Mutating an antibody against a Panagrolaimus FBD domain-containing protein

The target, an FBD domain-containing protein from Panagrolaimus sp. JU765, or possibly one domain of it: MEIVSKLNHLKFCYISNHLPSEKLLKFVDAFPKLPMLTLHGKMDDELLKLLASKSSTSNPLKGLMLRPFSGFSIDAVERFFKRATFVHKSSIVLKINATLSEVEEMFKRIDKFEVILLEQEETEVKMKLKKLDEEIFITFATLLNL

The starting binder, an antibody Fv: VH: QVQLQESGPGLVKPSETLSLTCTVSGFSLDYPFIHWVRQAPGKGLEWLGVIDTTGLGAYNTPFTSRLTISVDTSKNQFSLKLSSVTAADTAVYYCARERSQYLAHWGQGTLVTVSS VL: EIVLTQSPDFQSVTPKEKVTITCRASQSVGTNLHWYQQKPDQSPKLLIKHASKLESGIPSRFSGSGSGTDFTLTINSLEAEDAATYYCQQSFDALYTFGQGTKLEIK

The site spans several target strands and their neighbouring loops. On one side, the binder's H2 and L3 loops meet a partly hydrophobic surface that includes Tyr14, Met36, Thr38, His40 and Met65. On the other, H3 and L2 face an acidic stretch from Glu119 to Glu124, while H1 reaches Lys126 and Lys128.

Binder residues are marked HC (heavy chain) or LC (light chain), and unmarked residues belong to the target. Numbering is sequential along each chain. All structures and outcomes here are computed predictions, so real binding may differ.

Does LC Ala94Pro reduce how well the binder holds onto the target?

Result: No, the predicted hold becomes much firmer, and the mutation is kept. Alanine at this L3 position rests against Tyr14 alone, whereas proline also reaches Thr38, His40, Met65 and Arg67. Its ring probably fills space against the strands and may also stiffen the loop.

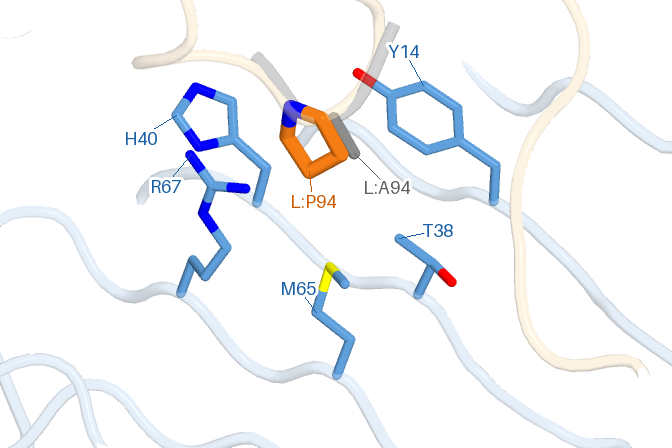
LC Ala94Pro beside Tyr14, Thr38, His40, Met65 and Arg67, with the old side chain gray, the new one orange and target residues blue. The close-ups each come from a single predicted structure, whose polar contacts are dashed; the description keeps to bonds found in a majority of the models.

Does the HC Tyr102Asn mutant lose or gain affinity relative to the best design so far?

Result: Neither, according to the prediction, so tyrosine stays. This H3 tyrosine lies against Glu121 and hydrogen-bonds to it, while asparagine makes no lasting contact with the target. The interaction appears dispensable.

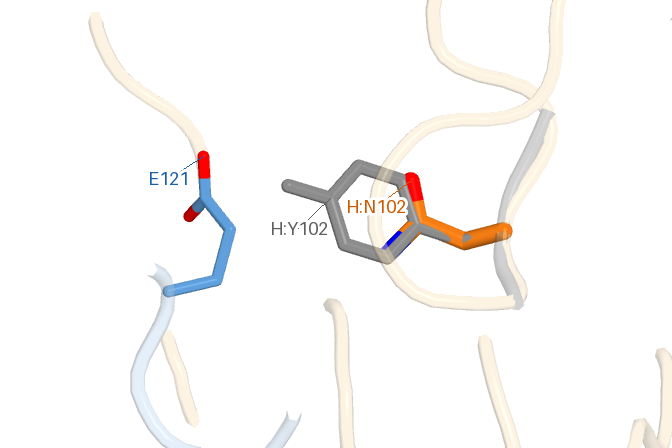
HC Tyr102Asn near target Glu121.

What does HC Ser100Lys do to the binder's affinity?

Result: It sharply lowers predicted affinity and is dropped. The H3 serine nestles against Glu121 and Glu124, hydrogen-bonding to Thr123 and, through a backbone interaction, to Glu124. The lysine mutant cannot be placed reliably on the target. A positive charge looks attractive beside an acidic loop, but lysine may be too long for the space serine occupies.

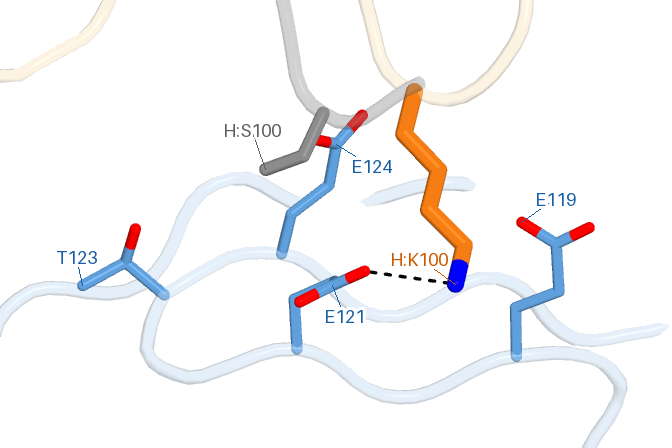
HC Ser100Lys with target Glu119, Glu121, Thr123 and Glu124.

HC Ala58Phe: good idea or bad idea for binding?

Result: Bad idea; predicted binding drops steeply, so alanine stays. This H2 residue only grazes Phe12 and Tyr14, and with phenylalanine the binding arrangement becomes uncertain. A light contact need not mean an empty pocket, and the ring may simply have nowhere to go.

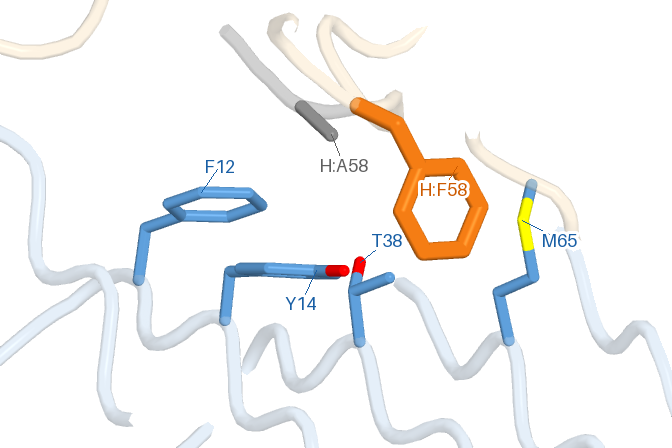
HC Ala58Phe with target Phe12, Tyr14, Thr38 and Met65.

Is LC Leu95Phe likely to strengthen binding?

Result: No, it is predicted to weaken binding greatly and is discarded. Both side chains touch Tyr14 from L3, but in the mutant the adjacent LC Pro94 loses Thr38 and Met65, and HC Thr61 loses Val4. New contacts elsewhere, including HC Leu56 with Met65, do not compensate. The bulkier ring may disturb the proline's fit.

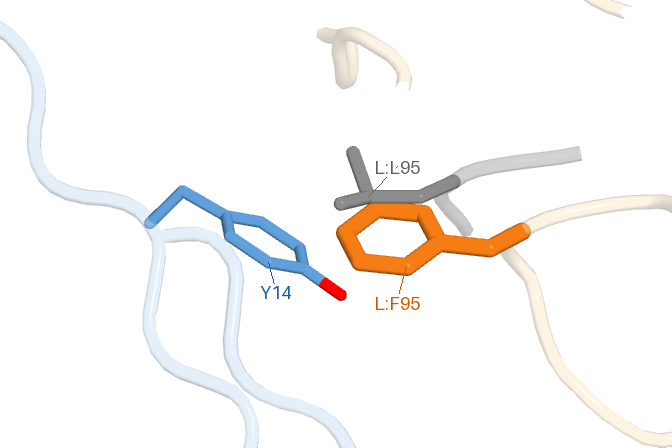
LC Leu95Phe beside target Tyr14.

Do HC Leu56Arg, HC Glu98Gln, HC Gln101Glu and LC Phe92Trp together reduce the binder's hold?

Result: Yes, the predicted hold is greatly reduced, and none is kept. Beforehand, HC Leu56 in H2 lies on Met36, Gly63 and Leu64. In H3, HC Glu98 sits near the like-charged Glu124 and HC Gln101 hydrogen-bonds to Arg67, while LC Phe92 in L3 touches His40 and Phe69. The mutant has no dependable structure to compare. Putting arginine on a hydrophobic patch is a plausible cost, but no single mutation can be blamed.

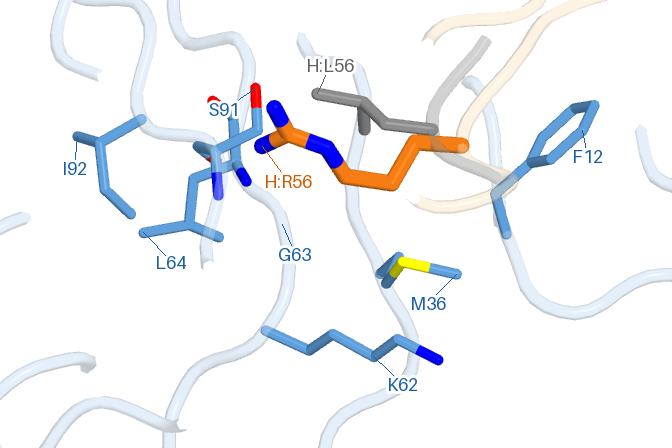
HC Leu56Arg, with the mutant overlaid on the earlier design's pose, near target Met36, Lys62, Gly63 and Leu64.

Does the HC Leu56Phe mutant lose or gain affinity relative to the best design so far?

Result: It gains predicted affinity and is carried forward. Phenylalanine keeps leucine's contacts with Met36, Gly63 and Leu64 and adds Leu37, Met65 and Ser91. Covering more of this largely nonpolar patch seems to outweigh the hydrogen bonds lost elsewhere, including a backbone bond between HC Gly57 and Thr38.

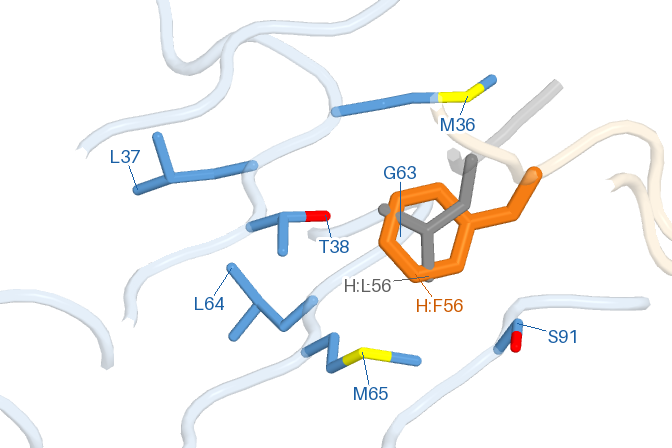
HC Leu56Phe among target Met36, Leu37, Gly63, Leu64, Met65 and Ser91.

What do HC Phe33Trp, HC Asp52Asn, LC Lys53Leu and LC Phe92Tyr together do to affinity?

Result: They raise predicted affinity, and all are kept. In H1, HC Trp33 touches Val93 as well as Met65, which phenylalanine already reaches. HC Asn52 in H2 preserves the hydrogen bond to Ser91 without a charge. LC Leu53 in L2 trades a salt bridge with Glu122 for simple packing, and LC Tyr92 stays against His40 and Phe69. Elsewhere, HC Tyr31 gains Leu118, Phe137 and Ile138, while its packing against Thr139 is lost. Broader hydrophobic coverage may explain the gain, but the credit belongs to the set.

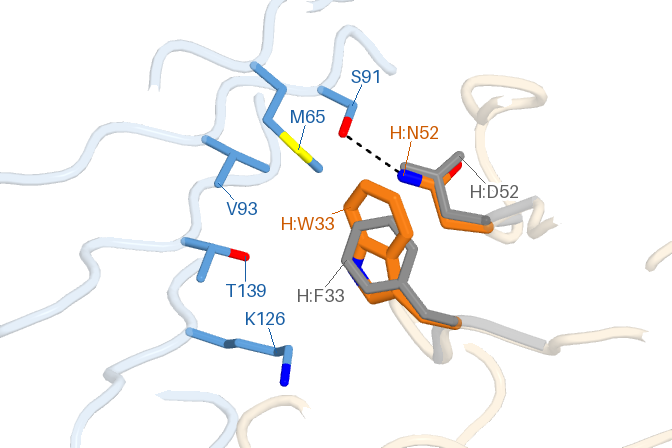
HC Phe33Trp and HC Asp52Asn with target Met65, Ser91 and Val93.

LC Asp93Asn: good idea or bad idea for binding?

Result: Neither, really. Predicted binding holds steady, and aspartate stays. Either residue at this L3 position hydrogen-bonds to Tyr14 and leans on His40, which suggests that the negative charge matters little.

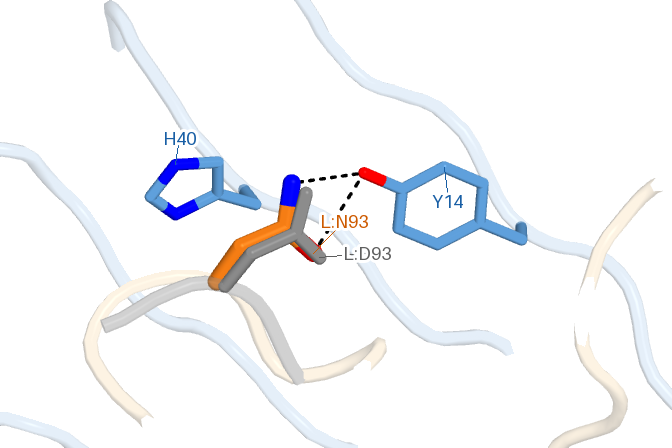
LC Asp93Asn beside target Tyr14 and His40.

Is HC Gly57Leu likely to strengthen binding?

Result: No, it is expected to weaken binding, so glycine remains. The H2 glycine scarcely meets Phe12 and Thr38. Leucine settles against Phe12, but its neighbour HC Phe56 loses both Phe12 and Leu37, and some H3 contacts rearrange. The new side chain seems to gain its contact at the aromatic ring's expense.

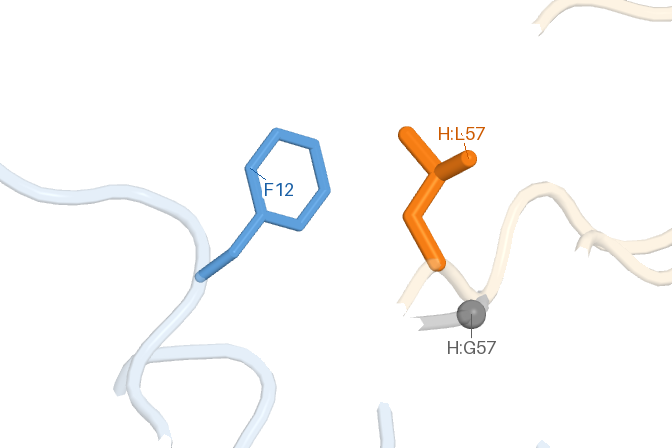
HC Gly57Leu beside target Phe12.

Does HC Arg99Tyr loosen the binder's hold on the target?

Result: No, the modelled hold is essentially unaffected, and arginine is retained. A salt bridge from H3 to Glu121 gives way to tyrosine packing against the same residue. Exposed salt bridges compete with water, which may be why this one is replaceable.

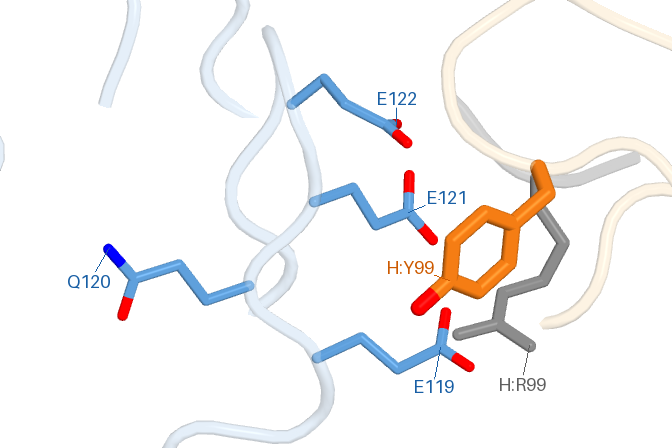
HC Arg99Tyr with target Glu119, Gln120, Glu121 and Glu122.

Does a mutant combining HC Thr54Ala, HC Phe56Tyr, HC Tyr59Leu and HC Arg99Lys lose or gain affinity?

Result: It loses predicted affinity against the best design so far and is set aside. In H2, HC Thr54 fits against Lys89, Ser91 and Phe137, whereas alanine only brushes Lys89 and Ser91. HC Leu59 gives up tyrosine's contact with Phe12 and just skims Lys6. HC Tyr56 keeps much of the ring's packing, though not with Phe12, and hydrogen-bonds to Thr38 and the backbone of Leu37 and Met65. HC Lys99 maintains the salt bridge to Glu121. Lost packing may outweigh the new hydrogen bonds, although the individual effects cannot be separated.

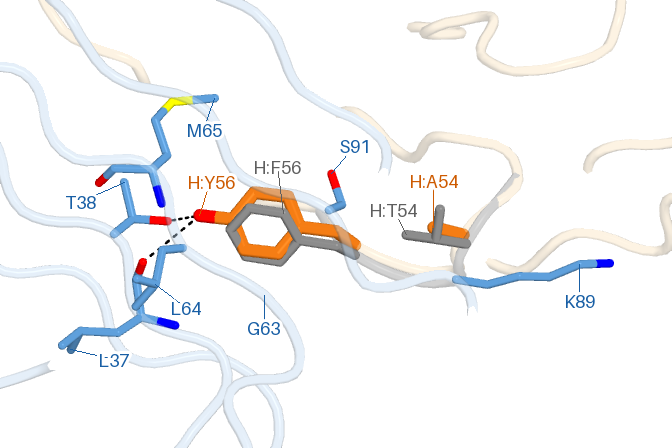
HC Phe56Tyr and HC Thr54Ala with target Leu37, Thr38, Met65, Lys89 and Ser91.

What does HC Arg97Lys do to the binder's affinity?

Result: Nothing meaningful; computed affinity holds steady, and arginine stays. Both residues form a salt bridge from H3 to Glu119, so either positive side chain appears to serve.

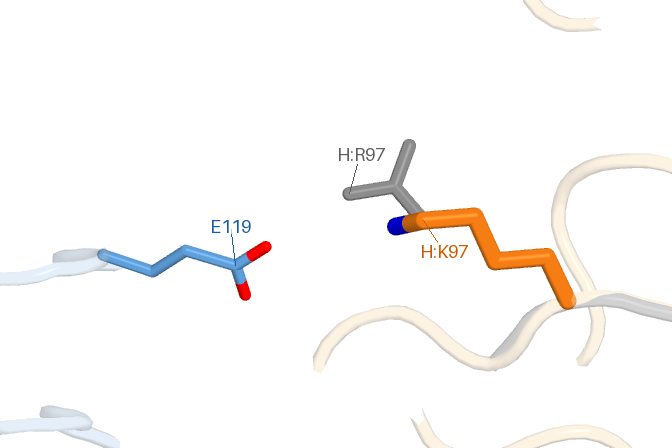
HC Arg97Lys beside target Glu119.

HC Phe56Leu, HC Gly57Ala, LC Pro94Gly and LC Leu95Ile together: good idea or bad idea?

Result: Bad idea; predicted binding falls a long way, and the set is dropped. HC Leu56 lacks the ring's contacts with Phe12 and Leu37, although HC Ala57 gains a backbone hydrogen bond to Thr38. LC Gly94 loses proline's packing, leaving only a faint touch on Arg67, and LC Ile95 meets His40 instead of Tyr14. The whole binder shifts, and HC Tyr31 loses Ser91, Leu118 and Lys126. Thinning the H2 and L3 contacts together probably unseats it, though no one mutation is isolated.

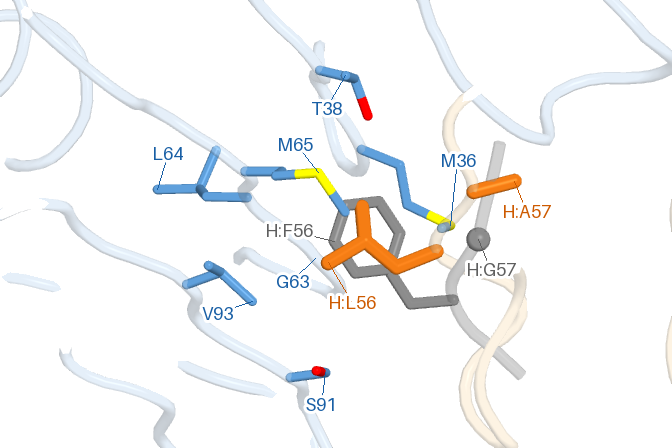
HC Phe56Leu and HC Gly57Ala with target Met36, Thr38, Gly63, Leu64, Met65 and Ser91.

Is HC Tyr102Asn likely to strengthen binding now that the best design so far has changed?

Result: No, it is again predicted to be neutral, and tyrosine stays. Here the tyrosine touches and hydrogen-bonds to Glu122 rather than Glu121, and asparagine still finds no steady partner. This side chain seems to contribute little in either setting.

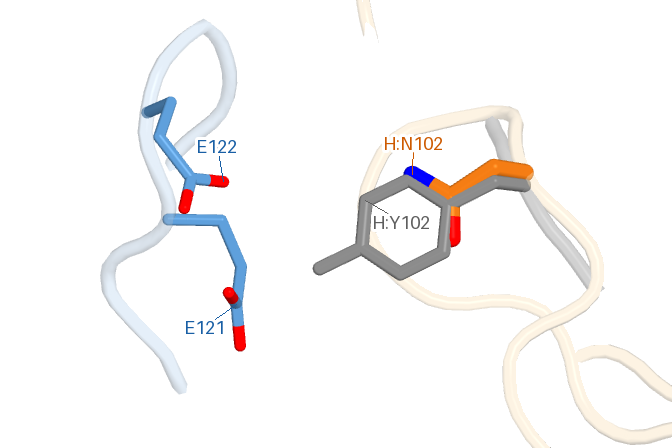
HC Tyr102Asn near target Glu121 and Glu122.

The best design overall carries HC Phe33Trp, HC Asp52Asn, HC Leu56Phe, LC Lys53Leu, LC Phe92Tyr and LC Ala94Pro. It is predicted to bind far better than the starting antibody, with a confidently modelled interface.

Its sequence: VH: QVQLQESGPGLVKPSETLSLTCTVSGFSLDYPWIHWVRQAPGKGLEWLGVINTTGFGAYNTPFTSRLTISVDTSKNQFSLKLSSVTAADTAVYYCARERSQYLAHWGQGTLVTVSS VL: EIVLTQSPDFQSVTPKEKVTITCRASQSVGTNLHWYQQKPDQSPKLLIKHASLLESGIPSRFSGSGSGTDFTLTINSLEAEDAATYYCQQSYDPLYTFGQGTKLEIK

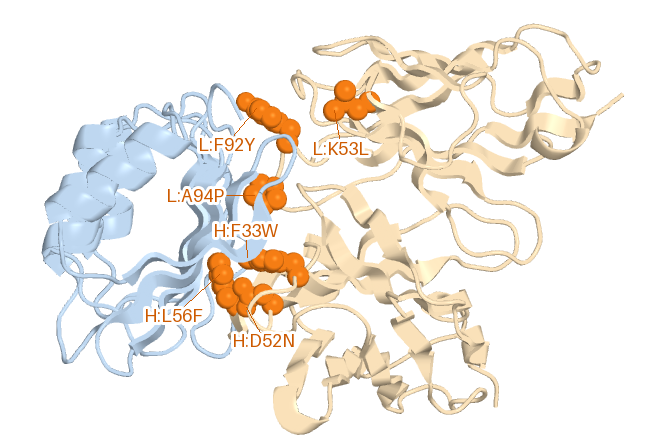
The final complex, with the target pale blue, the binder pale orange and side chains that differ from the start as orange spheres.

The predictions favor a binder that fits closely against the target's strands. The clearest evidence supports proline at LC 94, against Thr38, His40, Met65 and Arg67, and phenylalanine at HC 56, over the patch around Met36, Leu37 and Leu64. HC Trp33, HC Asn52, LC Leu53 and LC Tyr92 are favored as a group. HC Tyr31, HC Thr54 and HC Tyr59 add to the modelled interface, though none is tested alone.

Along the acidic stretch, the predictions favor a small polar serine at HC 100, while tolerating lysine at HC 97, tyrosine at HC 99 or asparagine at HC 102. Beside Tyr14, LC 93 accepts aspartate or asparagine. The changes to avoid are a long lysine at HC 100 and extra bulk next to the main packing residues: the predictions prefer glycine at HC 57, alanine at HC 58 and leucine at LC 95.